# Side-chain replacements in a minibinder against a DUF4219 domain-containing protein

The target was a DUF4219 domain-containing protein from Mesangiospermae.

Target sequence: MAAPVFTGENYQAWVVKMTAFLEGHDLWEAVENDYEVAPLPDNPTLNKIKYHKERITRKAKAKSCLYAAVSPTIFTRIMRCDSAKAIWDFLKDEYEGDEKIRGMKVLNLLREFERQQMKDSESVKEYSDRLVGIVEKIRILGTDLKDERLVQNILVSLLEKFEATIASLENTRDLADIKLAELLNAL

Starting binder: SPEVKDFAEGIMMIAPWLSNDILQQVKEYIELTKPHFDPEDQRDLQEAIDTVEEVMAENAANQ

Structure prediction before any mutation:
Amino acid sequence: MAAPVFTGENYQAWVVKMTAFLEGHDLWEAVENDYEVAPLPDNPTLNKIKYHKERITRKAKAKSCLYAAVSPTIFTRIMRCDSAKAIWDFLKDEYEGDEKIRGMKVLNLLREFERQQMKDSESVKEYSDRLVGIVEKIRILGTDLKDERLVQNILVSLLEKFEATIASLENTRDLADIKLAELLNAL
Amino acid sequence: SPEVKDFAEGIMMIAPWLSNDILQQVKEYIELTKPHFDPEDQRDLQEAIDTVEEVMAENAANQ
Repeated sequence: MAAPVFTGENYQAWVVKMTAFLEGHDLWEAVENDYEVAPLPDNPTLNKIKYHKERITRKAKAKSCLYAAVSPTIFTRIMRCDSAKAIWDFLKDEYEGDEKIRGMKVLNLLREFERQQMKDSESVKEYSDRLVGIVEKIRILGTDLKDERLVQNILVSLLEKFEATIASLENTRDLADIKLAELLNAL
Repeated sequence: SPEVKDFAEGIMMIAPWLSNDILQQVKEYIELTKPHFDPEDQRDLQEAIDTVEEVMAENAANQ
């Protein structure tokens, strides 16, 4: 079964799969801990010699496995690493942060979207265009914002602006206010 | 008035994306408010009601 290949995208998904692959091949300890292999003592038993060689081999296999688990472009960046742990830590430092930064950008754009209010001098079309612009930025970053969310924000803004328009009207405002509250709860 | 017209046009613009449950509640809200406006504004609000009803009928036919 071939190792999962990291191309520079979806680091978190690759990390989960690659960790499971290394665990299944009994190589994860050599990556995670970068354990030291102590020199053999004087007059070692045959079992100590075998265990010593097995631990050295496992570190080499883990490194080779990680080399096979990256694209050629990424290989040129890790090929001088001294150990499997060095490769693993390099990939984490280089690519985990990119996902965190993208996540923060999405969160900030979602906050910007939620803060948008239709201005008194702004038409529905102008307001809609501003919201669509923010939604497109979020979609470029790989997060799908459903059209229902966009439409709900437009509807809420229309209702709130219209309420301000009817605020000076006499009679039956209480009934309209009750219905508006019911409508907003249904959204 | 430009405010009422913009509201009515906004409702008509987004109506195709709204569920029939929400469309019914929007219709009821507009109906409660409409009698308090002058006749020109009532015509604009009625146009929005008519569009909401048309969308609701189309949605029901597609069930």

All structures and binding outcomes described here were computed, not measured.

Step 1. The replacements E3H, D6E, F7P and L45F made predicted binding far weaker than that of the starting design. In the binder's first helix, Phe7 had rested against target Leu158, Leu159 and Phe162, while Asp6 had formed a hydrogen bond to the backbone of target Val124. Binder Leu45 had reached Phe162 from the third helix, and Glu3 had only grazed target Thr165. The variant could not be placed reliably on the target. Proline lacks an aromatic ring and disrupts helices, making F7P a likely cause, although its effect was not isolated.

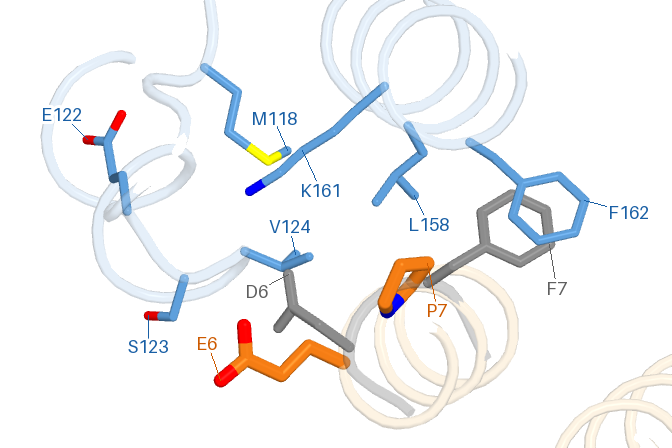
F7P and D6E, overlaid on the earlier pose near target Val124, Leu158 and Phe162, with old side chains in gray, new ones in orange and target residues in blue. Here and below, any dashes link polar atoms that lie close in one sampled model; some don't hold up in repeat predictions, and the text doesn't count them.

Step 2. With L32M, computed binding stayed about the same, and the starting design was retained. Leu32, in the binder's second helix, had lain against target Leu175, Ala176 and Lys179, and methionine met the same residues. Elsewhere, binder Asp6 gained a contact with target Ser123. The site appeared to accept either of these similarly sized nonpolar side chains.

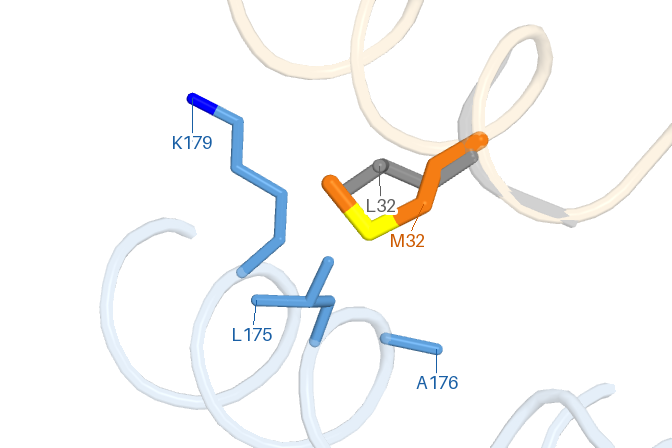
L32M beside target Leu175, Ala176 and Lys179.

Step 3. Combining E3D, F7H, L32I and T33D was expected to reduce affinity greatly. No dependable bound structure emerged. Binder Thr33, in the second helix, had touched target Phe162 and Ile166, so aspartate would have brought a charge to a nonpolar surface. Histidine likewise offered a more polar ring to the target leucines around binder Phe7. Either mismatch could have contributed, but neither was separated from the milder replacements at positions 3 and 32.

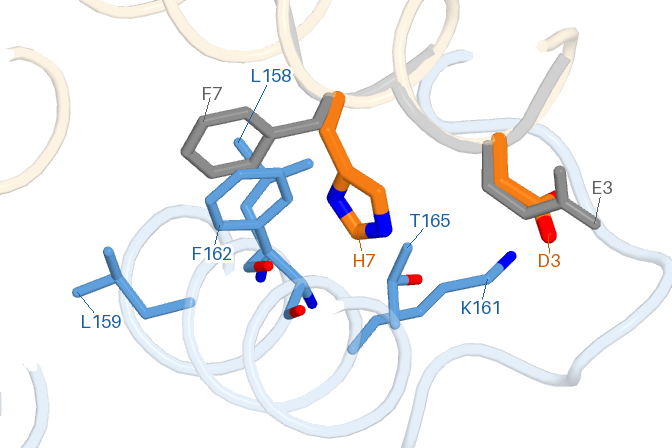
F7H and E3D on the earlier pose, with target Leu158, Leu159, Phe162 and Thr165.

Step 4. Computed binding went down sharply with F7W, I14L, L32M and F37R. Binder Ile14 had fitted against target Val151, Ile154 and Leu155, and Phe37, in the loop after the second helix, had covered target Phe162, Ile166 and Leu169. The variant's own contacts could not be established. Since L32M alone had been neutral, suspicion fell on the larger ring at 7, the altered branching at 14 and the charge at 37.

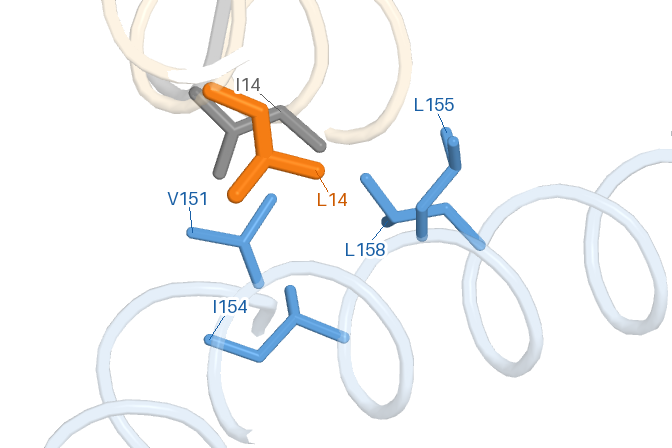
I14L among target Val151, Ile154, Leu155 and Leu158.

Step 5. G10E left the binder less likely to bind, by the model. Gly10, in the first helix, had made only glancing contact with target Val124 and Leu158. Glutamate pressed against target Leu107 and Leu158, and binder Met13 gained contact with target Arg111. The added contacts did not amount to a better fit, possibly because a carboxylate pays a price for shedding water beside leucines.

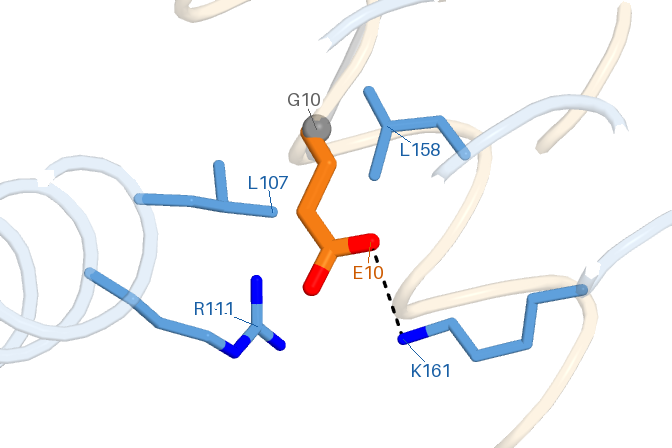
G10E near target Leu107, Arg111 and Leu158, with the old binder overlaid on the new pose.

Step 6. Predicted binding was much weaker after the single replacement E3R. Binder Glu3 had merely brushed target Thr165, yet the arginine variant had no reliable placement, so the contacts did not explain the loss. Charge reversal was a possible reason: acidic residues generally stabilize the amino-terminal end of a helix, whereas basic ones are less suitable there.

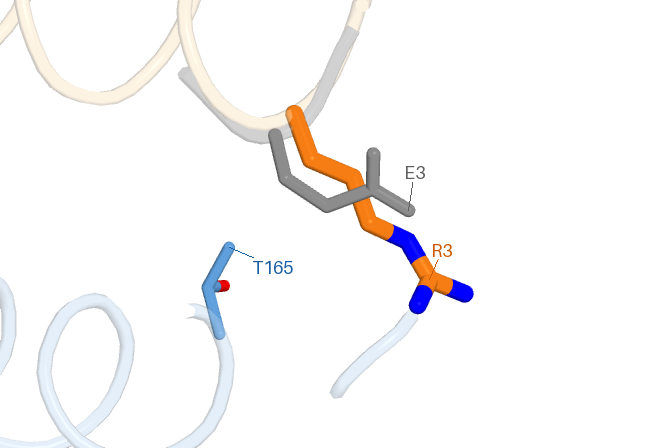
E3R on the earlier pose, beside target Thr165.

Step 7. I22V had no appreciable effect on expected affinity and was not kept. Ile22, in the binder's second helix, had touched target Ala186 and Leu187, whereas the shorter valine reached only Leu187. Binder Gln25 also exchanged its packing against target Lys179 for a hydrogen bond to it. Either the Ala186 contact mattered little or these small changes offset one another.

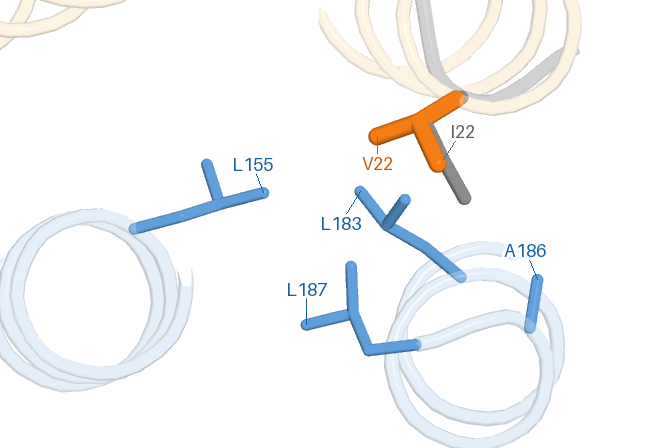
I22V with target Leu183, Ala186 and Leu187.

Step 8. A variant carrying E3K, V4F, V26R and E28D was far less likely to bind, by the model. Binder Val26 had sat against target Leu155 and Leu183, Glu28 had formed a salt bridge with target Lys179, and Val4 had skimmed target Phe162 and Thr165. No trustworthy complex was obtained. Arginine may have been too large and too charged for position 26, and aspartate too short for the bridge. Lysine at 3 also repeated the charge reversal of step 6.

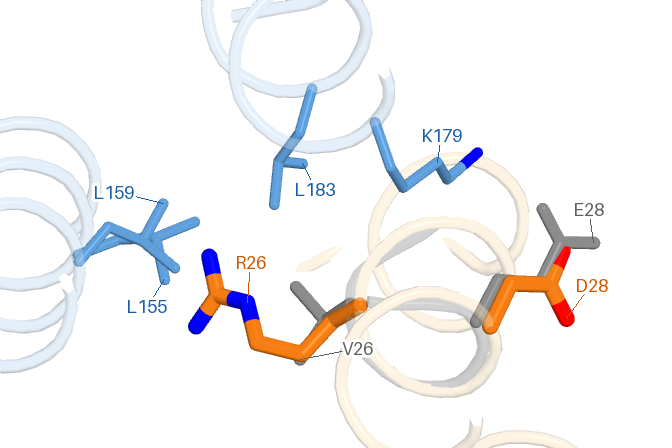
V26R and E28D on the earlier pose, near target Leu155, Lys179 and Leu183.

Step 9. Together, E3H, F7Q, I14F and F37W sent computed binding far down. The bound arrangement became uncertain. Glutamine put a polar amide where binder Phe7 had met target Leu158, Leu159 and Phe162. The bulkier residues at 14 and 37 may also have crowded the target surfaces around Ile154 and Ile166, respectively, though no one replacement could be blamed.

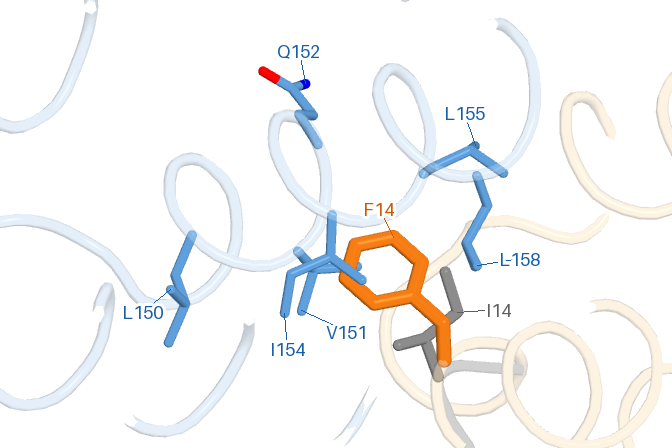
I14F on the earlier pose, among target Val151, Ile154, Leu155 and Leu158.

Step 10. F7Y, L18Y, E28V and F37H weakened predicted binding severely, leaving the starting sequence as the best design so far. Leu18, in the loop after the binder's first helix, had leaned on target Val151 and Leu155. The replacements at 7, 18 and 37 all introduced polar groups at hydrophobic contacts, and valine at 28 could not form the salt bridge to target Lys179. Without a credible structure for the variant, these remained possible causes only.

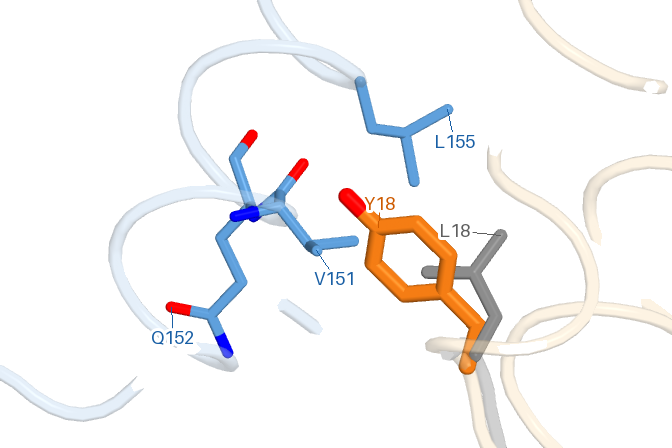
L18Y on the earlier pose, beside target Val151, Gln152 and Leu155.

Step 11. I14V made predicted binding stronger, and this variant became the best design so far. Valine kept the first helix in contact with target Val151 and Ile154 but no longer reached Leu155. Meanwhile, binder Met13 gained contact with target Ile154, and Asp6 with target Ser123. Trimming the side chain while keeping its branched, nonpolar character may have let the helix settle better. The Ser123 contact had also appeared in the neutral steps 2 and 7, so it was unlikely to explain the gain by itself.

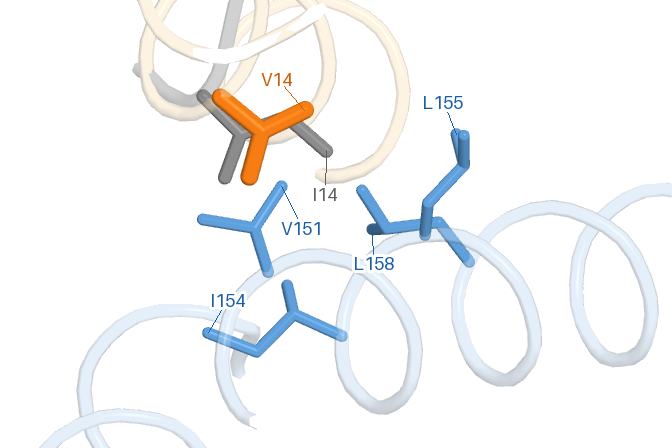
I14V among target Val151, Ile154, Leu155 and Leu158.

Step 12. Adding E3D, D21E, Q25L and F37M was expected to enhance affinity, and all four were carried forward with I14V. Binder Gln25 had lain against target Lys179, whereas leucine met Glu182 and Leu183. At binder position 37, phenylalanine had by then been touching target Phe162 and Leu169, and methionine engaged Ile166 instead. Asp3 kept the negative charge and lightly touched target Lys161 and Thr165, while position 21 had no persistent contact before or after. Binder Val4 gained contact with Phe162, and Tyr29 lost its contact with Lys179. Nonpolar packing between Leu25 and target Leu183 was a plausible benefit, but the credit belonged to the set.

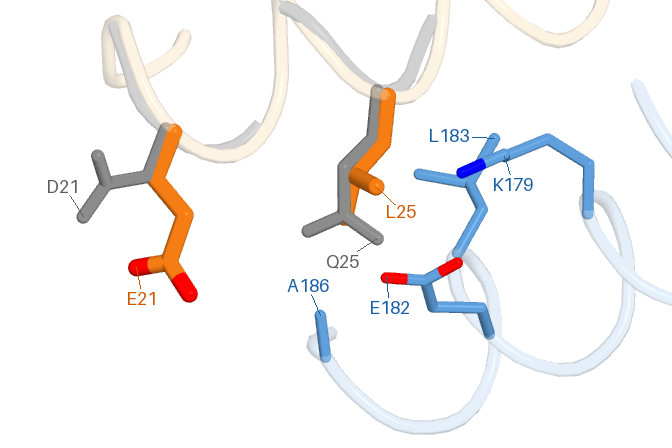
Q25L and D21E with target Lys179, Glu182, Leu183 and Ala186.

Step 13. With M37E, computed binding fell far below that of the best design so far. Binder Met37 had rested on target Ile166, and the glutamate variant could not be positioned with any certainty. Because the two side chains are of similar length, the likely problem was a charge facing the hydrophobic patch of target Phe162, Ile166 and Leu169.

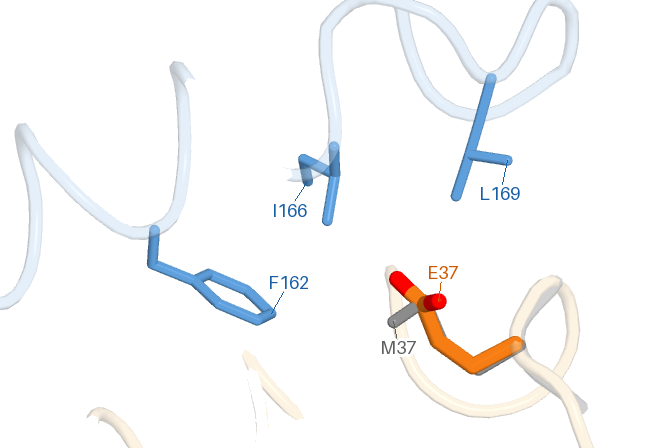
M37E on the earlier pose, facing target Phe162, Ile166 and Leu169.

Step 14. L18V was expected to reduce affinity and was set aside. Both leucine and valine at this binder loop position touched target Leu155, so the contacts did not account for the difference. The shorter side chain may have filled the space less well, or its branching close to the backbone may have suited the loop poorly.

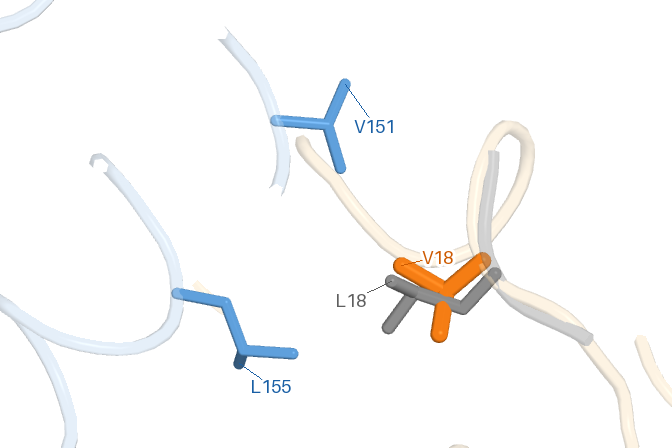
L18V beside target Val151 and Leu155.

Step 15. After F7N, I11V, W17Y and E28W, the binder was much less likely to bind, by the model. Its Trp17 had covered target Asp147 and Val151, and Ile11 had been in marginal contact with target Leu155 and Leu158. No convincing complex was predicted. Shrinking these first-helix residues along with Phe7 probably removed useful hydrophobic surface, while tryptophan at 28 gave up the charge that had paired with target Lys179.

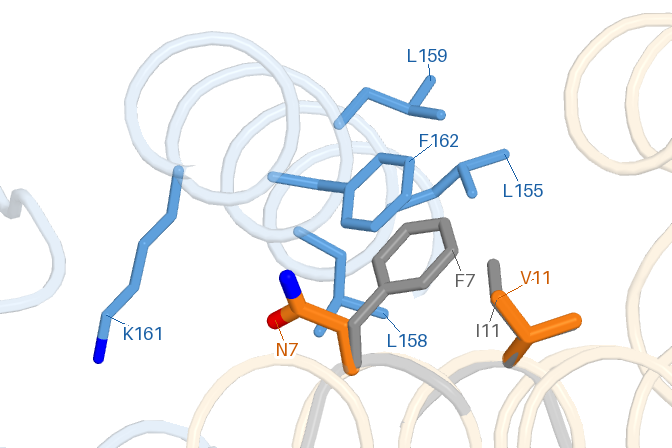
F7N and I11V on the earlier pose, near target Leu155, Leu158, Leu159 and Phe162.

Step 16. D3L, F7Q, V14Q and M37L gave far weaker predicted binding and were not adopted. The variant had no well-defined position on the target. Glutamines replaced binder Phe7, which had met target Leu158, Leu159 and Phe162, and Val14, which had met target Ile154. Polar groups on those surfaces, or the loss of the acid at 3, could have explained the decline. Whether leucine could stand in for Met37 against target Ile166 remained open.

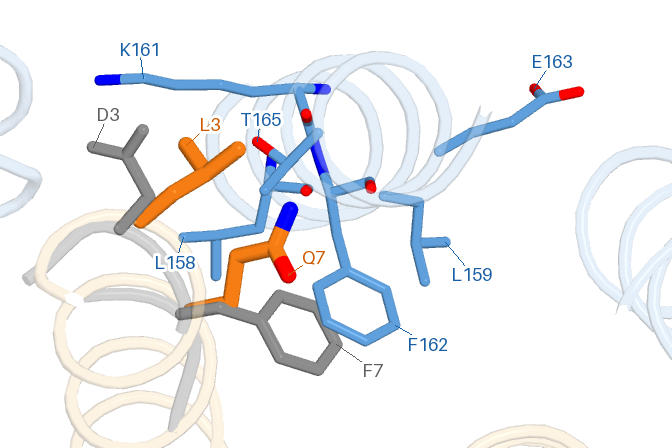
F7Q and D3L on the earlier pose, near target Leu158, Lys161, Phe162 and Thr165.

The best design overall was that of step 12, carrying E3D, I14V, D21E, Q25L and F37M. Its predicted binding was far stronger than that of the starting design, and its interface was modelled with confidence.

Final binder: SPDVKDFAEGIMMVAPWLSNEILQLVKEYIELTKPHMDPEDQRDLQEAIDTVEEVMAENAANQ

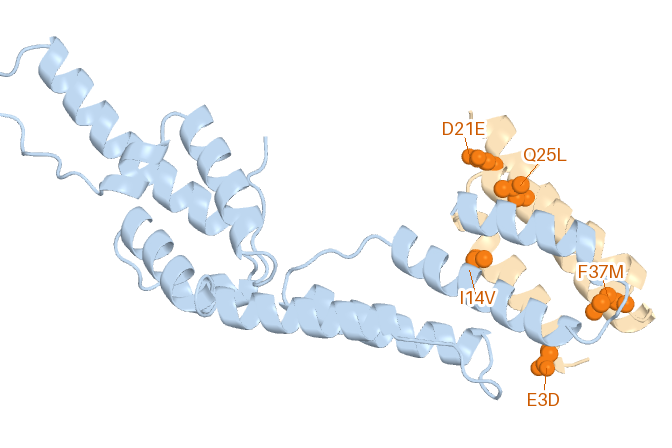
The final complex, with the target in pale blue, the binder in pale orange and side chains that differ from the start as orange spheres.

The predictions favored a binder that covered the target's hydrophobic helical surface with closely fitted nonpolar side chains. Binder Phe7 lay on target Leu158, Leu159 and Phe162, and binder Val4, Tyr29, Thr33 and Leu45 also gathered around Phe162. Every variant lacking Phe7 fared far worse, although each carried other replacements. Size preferences were local: valine was favored over isoleucine at 14, against target Ile154, but leucine over valine at 18, against target Leu155. Leu25 against target Leu183 and Met37 against target Ile166 belonged to a favored combination, while positions 22 and 32 each tolerated a similar nonpolar residue. Binder Met13, Trp17 and Val26 extended the packing over target Ile154, Val151 and Leu183, respectively.

Around this surface, the favored design had hydrogen bonds from Asp6 and His36 to the backbones of target Val124 and Asn171, a salt bridge from Glu28 to target Lys179, and an acidic residue at 3. The charged residues that the predictions most clearly advised against, each tested alone, were arginine at binder position 3 and glutamate at positions 10 and 37.